Scientist: The target is the glucitol/sorbitol-specific IIA component of a sugar phosphotransferase system from Negativicutes. The site spans helices, strands and loops, mixing nonpolar and charged residues.

The target sequence is: MIIVKYRVAFTAIGDFALQLLQTRGSLIIFDKDVPYAYENMVLSHTKGDLKEDVAPGDTVLIAEREYTVARVGADANKNLRTHGHATLLFAESDDSEELRPGEILLTGARFPRIMVGDLLEIF

The starting binder is a nanobody: QLQLVESGGGLVQAGGSMRLSCAASGSISRDIMGWHRQAPGKQRELVAALFYGAPTYDDSVKGRFTISRDNTKNTVYLQMNSLKVEDTAVYYCARDEFTASLVTYYWGQGTQVTVSS

Co-folded model of the target and the binder:
Amino acid sequence: MIIVKYRVAFTAIGDFALQLLQTRGSLIIFDKDVPYAYENMVLSHTKGDLKEDVAPGDTVLIAEREYTVARVGADANKNLRTHGHATLLFAESDDSEELRPGEILLTGARFPRIMVGDLLEIF
Amino acid sequence: QLQLVESGGGLVQAGGSMRLSCAASGSISRDIMGWHRQAPGKQRELVAALFYGAPTYDDSVKGRFTISRDNTKNTVYLQMNSLKVEDTAVYYCARDEFTASLVTYYWGQGTQVTVSS
């Protein structure tokens, strides 16, 4: 039985958010409570309800592309529950680089291509 | 524990320029770094933040101030041009971290900037 841990829809794309993905391999997500000063740097999404903690081995679907959770930072689950915040790092394999507390390392072949209305889902 | 040390402040005449530096004790290449300021009797306010390579600025400083970073030196800069008396404040370097409390700031000790007419 597969439990959907989290399901949200992207509602806004900050002016620089996709540039950060291309240049740094990272994507910052926030629900609609993102502070004004940071709106242009993040992908905003609908409020979600995290049913279970995100854990290594979980599947993340972003705009229908599949990623695997390799590692989860110490504060990532708390941040997700509180304001839908995570910094998603994309890599082809686990690089063992030290993870910041709010970061989630995802492995997959390509960066996602995201449009407003696309889903982020975690299983 | 990351340590942040600001330098470069001082006295400058209105219309002048100044560059502030913030030396970090470790790598900042993956951090959101910012400059904040606090004028006497006022609340601390964000001046500029650098999301990796993408800057954002408070409206009061756009076109006059430039934030930048040198990852090889673990240093963040604030270039301040066309300074006004209203820019007088203690300037703080910060690492901005999004937490359960929304945003938490890890501060340096601050450097005084005084702009005289």

Colleague: Numbering runs sequentially along each chain, with no antibody scheme. All structures and changes in binding here are computed, not measured.

Scientist: Would Asp96 to Pro, in the binder's CDR3 loop, be a step backward?

Colleague: Yes, predicted binding worsens, so the start remains the working design. Proline restricts the backbone, but neither version has a reliable placement on the target to show a cause.

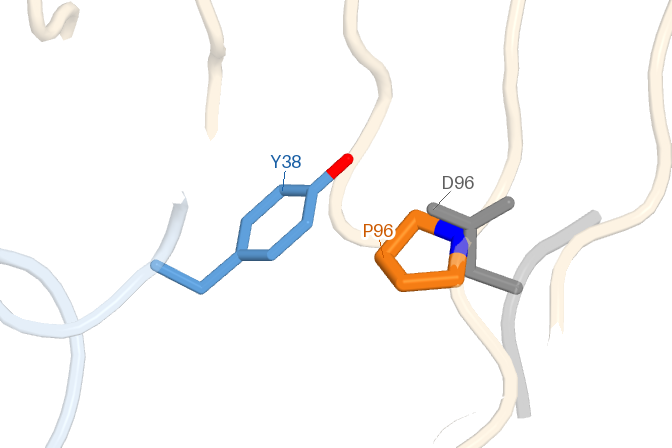
Binder Asp96 to Pro, with the old side chain gray, the new one orange and target Tyr38 blue. In every panel, a dashed line is a polar contact in that particular model; some don't hold up in repeat predictions, and the text doesn't count them.

Scientist: Do Arg30 to Phe in CDR1, Tyr52 to Arg in CDR2 and Phe98 to Leu in CDR3 compromise binding?

Colleague: Yes, they are predicted to, and they are dropped. Charges and rings change together, and the placement is too uncertain to blame any one swap.

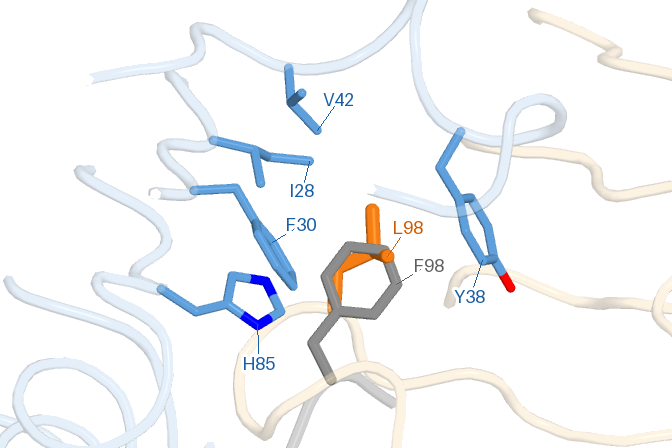
Binder Phe98 to Leu, with target Ile28, Phe30, Tyr38 and His85.

Scientist: Can you tell me whether Phe98 to Val, Thr99 to Ala and Val103 to Pro damage the interface?

Colleague: Yes, modelled binding likely suffers, so the start stays. Two CDR3 side chains shrink and a proline enters, again with no dependable contacts to interpret.

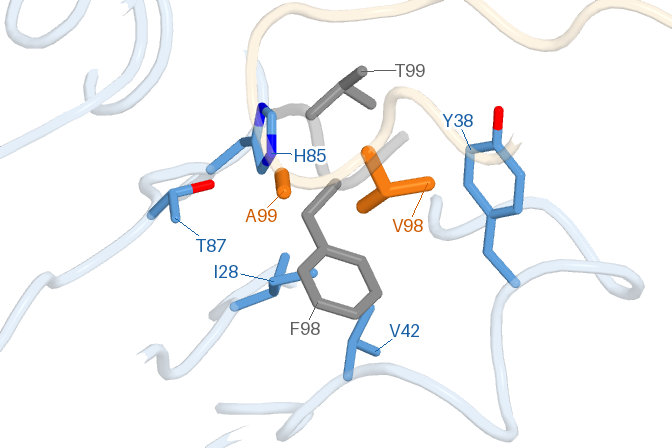
Binder Phe98 to Val and Thr99 to Ala, the old binder overlaid on the new pose, with target Ile28, Tyr38 and His85.

Scientist: Would Phe51 to Trp, Gly53 to Thr and Thr56 to Ile, all in CDR2, set the binder back?

Colleague: No, this is a large predicted advance, and it becomes the working design. The binder now has a defined position. Its Trp51 lies against target Leu20, Ser26, Leu27, Ile28 and Met41, and its Ile56 against target Ala37, Tyr38 and Met41. Its Thr53 only grazes target Leu20 and Arg24. Tryptophan's broad ring plausibly suits this mostly nonpolar patch, though the swaps share the credit.

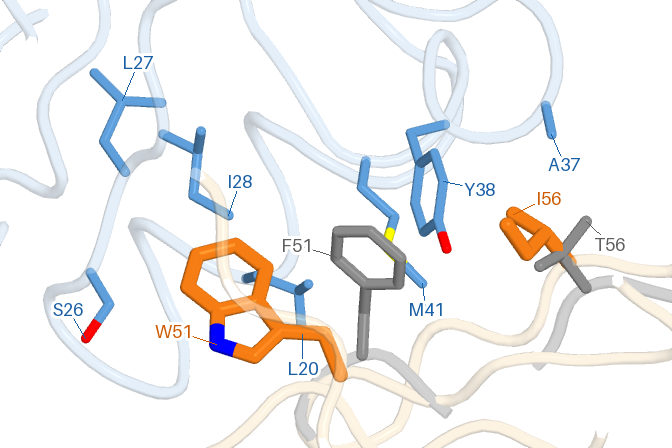
Binder Phe51 to Trp and Thr56 to Ile, with target Leu20, Ile28, Tyr38 and Met41.

Scientist: Do Arg30 to Tyr, Ile32 to Glu and Ala49 to Trp compromise binding relative to that design?

Colleague: Yes, severely in the prediction, so they are discarded. Binder Arg30 has a salt bridge to target Glu103 and a hydrogen bond to the backbone of target Glu98. Binder Ile32 rests on target Met41, and binder Ala49 skims target Tyr38 and Met41. The variant has no clear placement, perhaps because it loses the salt bridge while adding charge and bulk beside nonpolar residues.

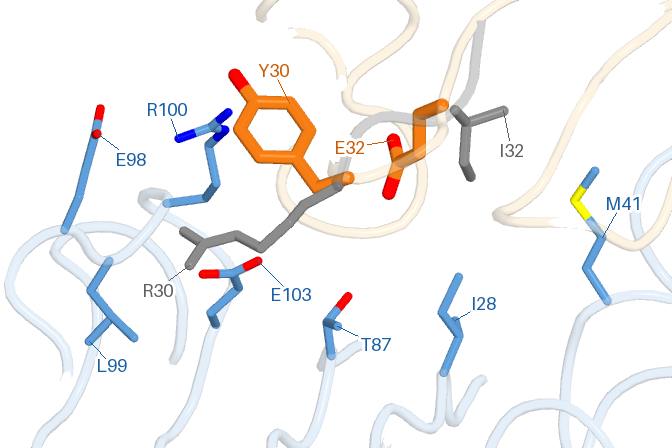
Binder Arg30 to Tyr and Ile32 to Glu, overlaid on the earlier pose, with target Met41, Glu98 and Glu103.

Scientist: Is the interface damaged by Ala54 to Gln, Thr99 to His and Leu102 to Val?

Colleague: Yes, computed binding suffers greatly, and none is kept. Binder Ala54 sits against target Phe16 and Leu20, binder Thr99 brushes target Asn79 and His83, and binder Leu102 meets target Phe30, Pro35 and His83. The variant cannot be placed reliably. Glutamine and histidine may crowd their neighbors, while valine may fall short.

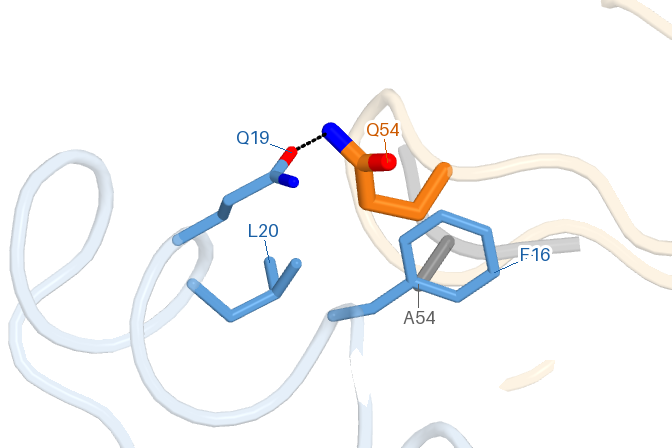
Binder Ala54 to Gln, with target Phe16, Gln19 and Leu20.

Scientist: Would Tyr52 to Arg alone be a step backward?

Colleague: Yes, predicted binding worsens sharply, so tyrosine stays. It lies along target Arg24 and Ser26, hydrogen bonding to the serine. Arginine would bring a positive charge near target Arg24, which may be why the variant finds no settled position.

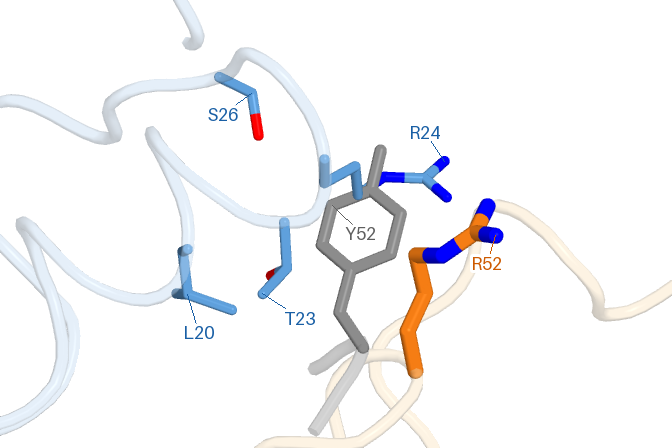
Binder Tyr52 to Arg, with target Leu20, Arg24 and Ser26.

Scientist: Do Leu102 to Val and Tyr105 to Val compromise binding?

Colleague: Yes, the predicted loss is large, and both are rejected. The placement becomes uncertain. Binder Tyr105 only grazes target Tyr38, so shortening the leucine that reaches target Phe30, Pro35 and His83 seems the likelier cause, though this step doesn't isolate it.

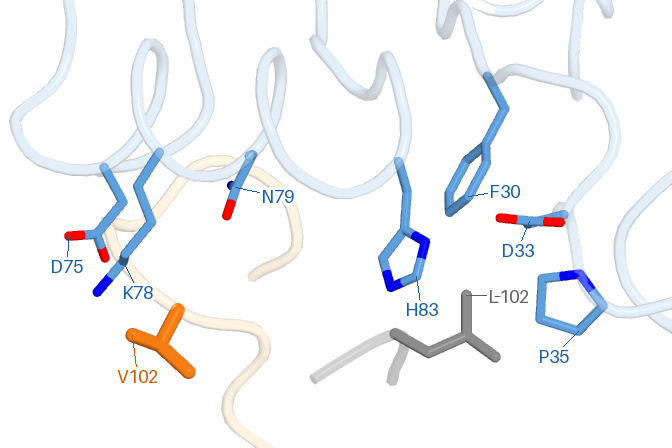
Binder Leu102 to Val, overlaid on the earlier pose, with target Phe30, Pro35 and His83.

Scientist: Can you say whether Trp51 to Leu, Ile56 to Ser and Val103 to Ile harm the interface?

Colleague: Yes, binding is expected to suffer badly, so the working design stands. Leucine keeps only target Leu20 and Met41 from tryptophan's patch. Serine trades isoleucine's packing for a hydrogen bond to the backbone of target Ala37. Binder Ile103 sits more fully against target Pro35 and Tyr38, and binder Tyr52 gains target Leu20, but these apparently cannot compensate.

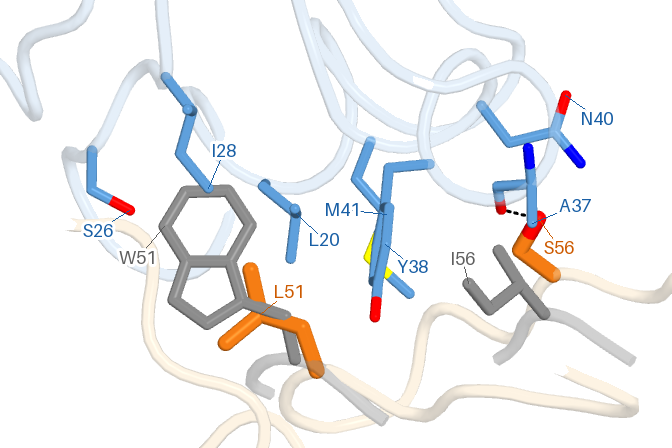
Binder Trp51 to Leu and Ile56 to Ser, with target Leu20, Ile28, Ala37 and Met41.

Scientist: Would Trp51 to Phe with Thr104 to Leu be a setback?

Colleague: Yes, a large predicted one, and neither is adopted. The variant lacks a trustworthy placement. Binder Thr104 has no consistent target contact, which points toward the smaller ring at binder position 51 without proving it responsible.

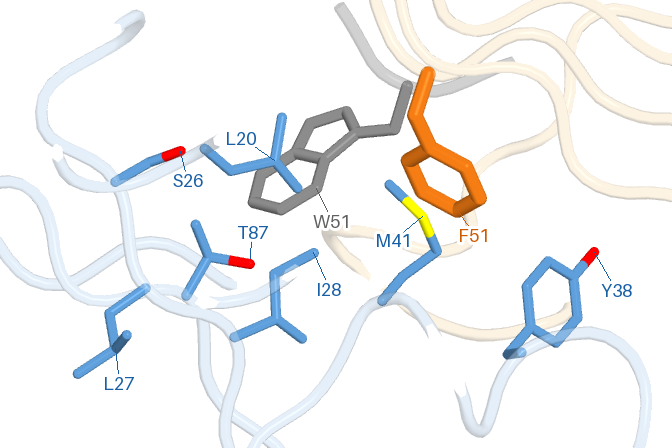
Binder Trp51 to Phe, with target Leu20, Ser26, Leu27, Ile28 and Met41.

Scientist: Do Arg30 to Asn, Thr53 to Tyr and Phe98 to Trp compromise binding?

Colleague: Yes, heavily in the model, so they are set aside. Binder Phe98 nestles among target Ile28, Phe30, Tyr38 and His85. Larger side chains there and at binder position 53 may not fit, and asparagine cannot form arginine's salt bridge. The new contacts are unresolved.

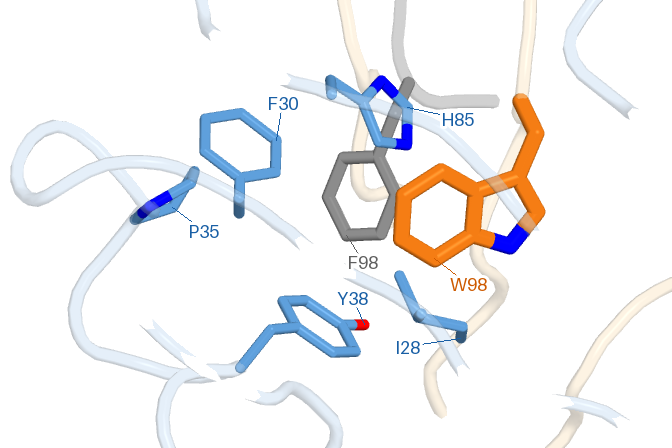
Binder Phe98 to Trp, with target Ile28, Phe30, Tyr38 and His85.

Scientist: Does Pro55 to Trp, in CDR2, damage the interface?

Colleague: Yes, predicted binding falls steeply, so proline stays. Either residue touches target Phe16, but contacts shift elsewhere. Binder Tyr52, Ala54 and Phe98 gain target Leu20, Met41 and Val42 respectively, while binder Trp51, Ala100 and Leu102 lose target Leu27, Lys78 and Phe30. Proline may hold a loop shape that seats the whole binder.

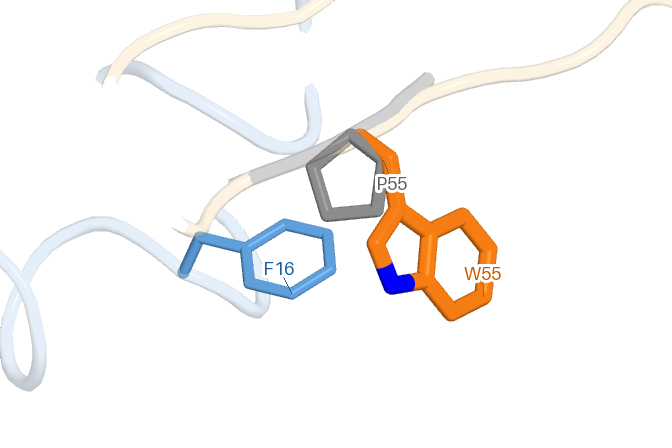
Binder Pro55 to Trp, with target Phe16.

Scientist: Would Tyr52 to Asp and Phe98 to Asn be a step backward?

Colleague: Yes, computed binding is far worse, and both rings are retained. The variant has no definite position. Small polar residues probably cannot replace the aromatic surfaces that meet target Arg24 and Ser26 and the cluster around target Phe30.

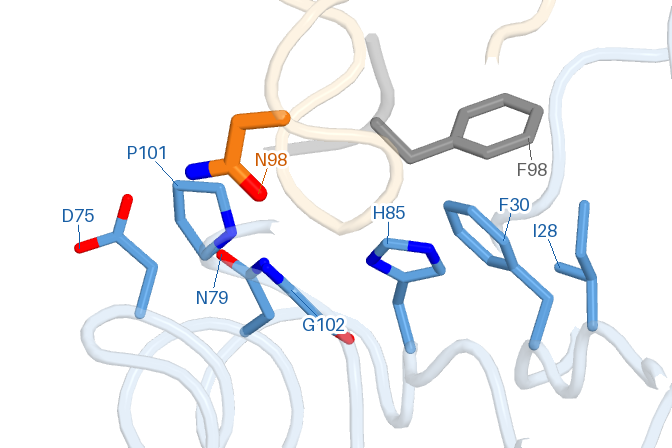
Binder Phe98 to Asn, overlaid on the earlier pose, with target Ile28, Phe30 and His85.

Scientist: Does Ser101 to Asp, in CDR3, compromise binding?

Colleague: No, it's a predicted improvement and joins the working design. Both residues merely brush target His83, so direct contacts don't explain it. Binder Tyr52 gains target Leu20 and binder Leu102 gains target Asp33, suggesting a subtle reseating.

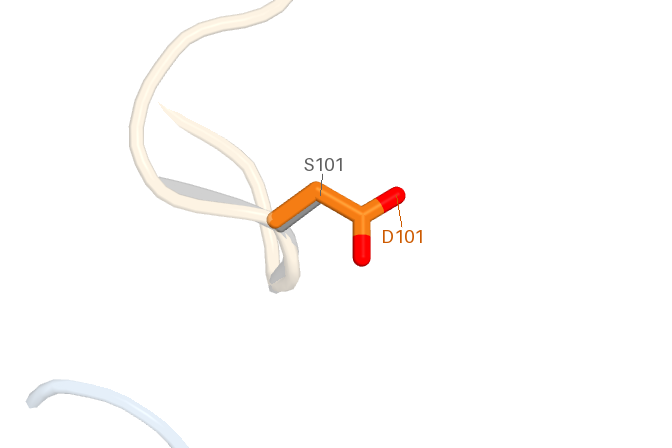
Binder Ser101 to Asp, with no target residue near enough to draw.

Scientist: Can you tell me whether Ile56 to Thr and Asp96 to Ile damage the interface?

Colleague: No, they likely benefit modelled binding, and both carry forward. Binder Thr56 gives up target Tyr38, keeps target Ala37 and Met41, and hydrogen bonds to that alanine's backbone. Binder Ile96 stays against target Tyr38 without aspartate's hydrogen bond. The backbone of binder Pro55 gains a hydrogen bond to target Asn40. Meanwhile, binder Tyr52 loses its bond to target Ser26, and binder Ile32 and Ala54 lose target Met41 and Leu20 respectively. The new bonds and a nonpolar neighbor for target Tyr38 may outweigh those losses, but neither swap is isolated.

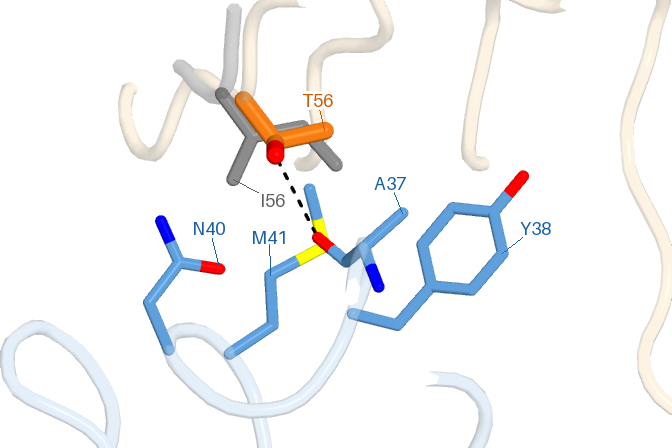
Binder Ile56 to Thr, with target Ala37, Tyr38, Asn40 and Met41.

Scientist: Would Ser27 to Gln, in CDR1, set the binder back?

Colleague: No, the prediction is more like standing still, so serine remains. Either residue hydrogen bonds to target Arg100 through its own backbone, which may be why the side chain matters little.

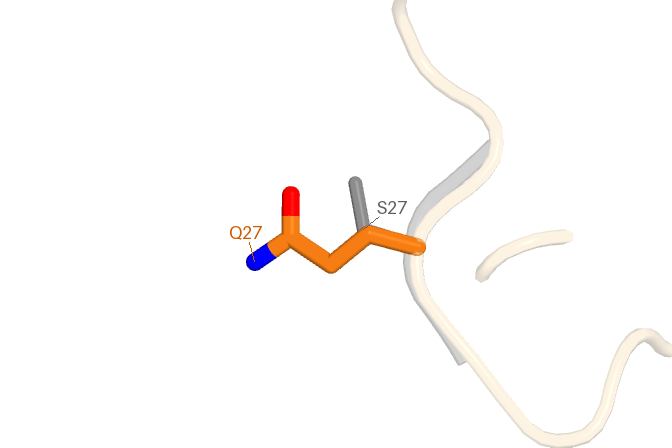
Binder Ser27 to Gln, with no target residue near enough to draw.

Scientist: Do Arg30 to Lys and Trp51 to Val compromise binding?

Colleague: Yes, predicted binding is far weaker, and neither is kept. In the working design, binder Arg30 forms salt bridges with target Glu97 and Glu103. The variant has no reliable placement. Lysine keeps the charge with fewer hydrogen-bonding options, and valine probably covers little of tryptophan's patch.

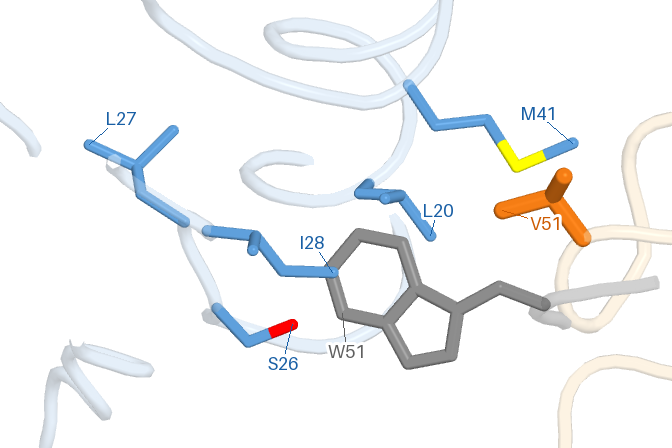
Binder Trp51 to Val, with target Leu20, Ser26, Leu27, Ile28 and Met41.

Scientist: Which design ranks best overall?

Colleague: The one carrying Phe51 to Trp, Gly53 to Thr, Asp96 to Ile and Ser101 to Asp, with position 56 back at threonine. It is predicted to bind far better than the start, through a confidently modelled interface.

Its sequence is: QLQLVESGGGLVQAGGSMRLSCAASGSISRDIMGWHRQAPGKQRELVAALWYTAPTYDDSVKGRFTISRDNTKNTVYLQMNSLKVEDTAVYYCARIEFTADLVTYYWGQGTQVTVSS

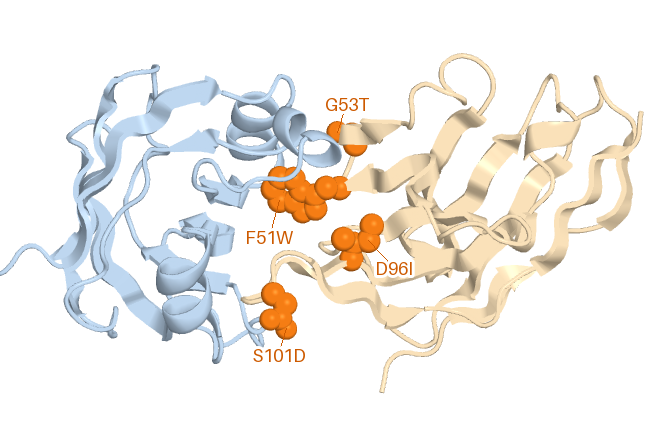
The final complex, with the target pale blue, the binder pale orange and side chains differing from the start as orange spheres.

Scientist: What does this target want from a binder?

Colleague: The predictions favor aromatic packing from CDR2 and CDR3: binder Trp51 across target Leu20, Ile28 and Met41, binder Tyr52 beside target Arg24, and binder Phe98 among target Phe30, Tyr38 and His85. Around these, they favor the binder's nonpolar Leu102 and Ile96, small Ala54, rigid Pro55 and hydrogen-bonding Thr56. Binder Arg30 pairs with target glutamates, and binder Asp101 seems to help indirectly.

Single swaps argue against arginine at binder position 52 and tryptophan at 55. Combined swaps argue, less conclusively, against shrinking the binder's Trp51 or Leu102, or replacing its Arg30 or Phe98.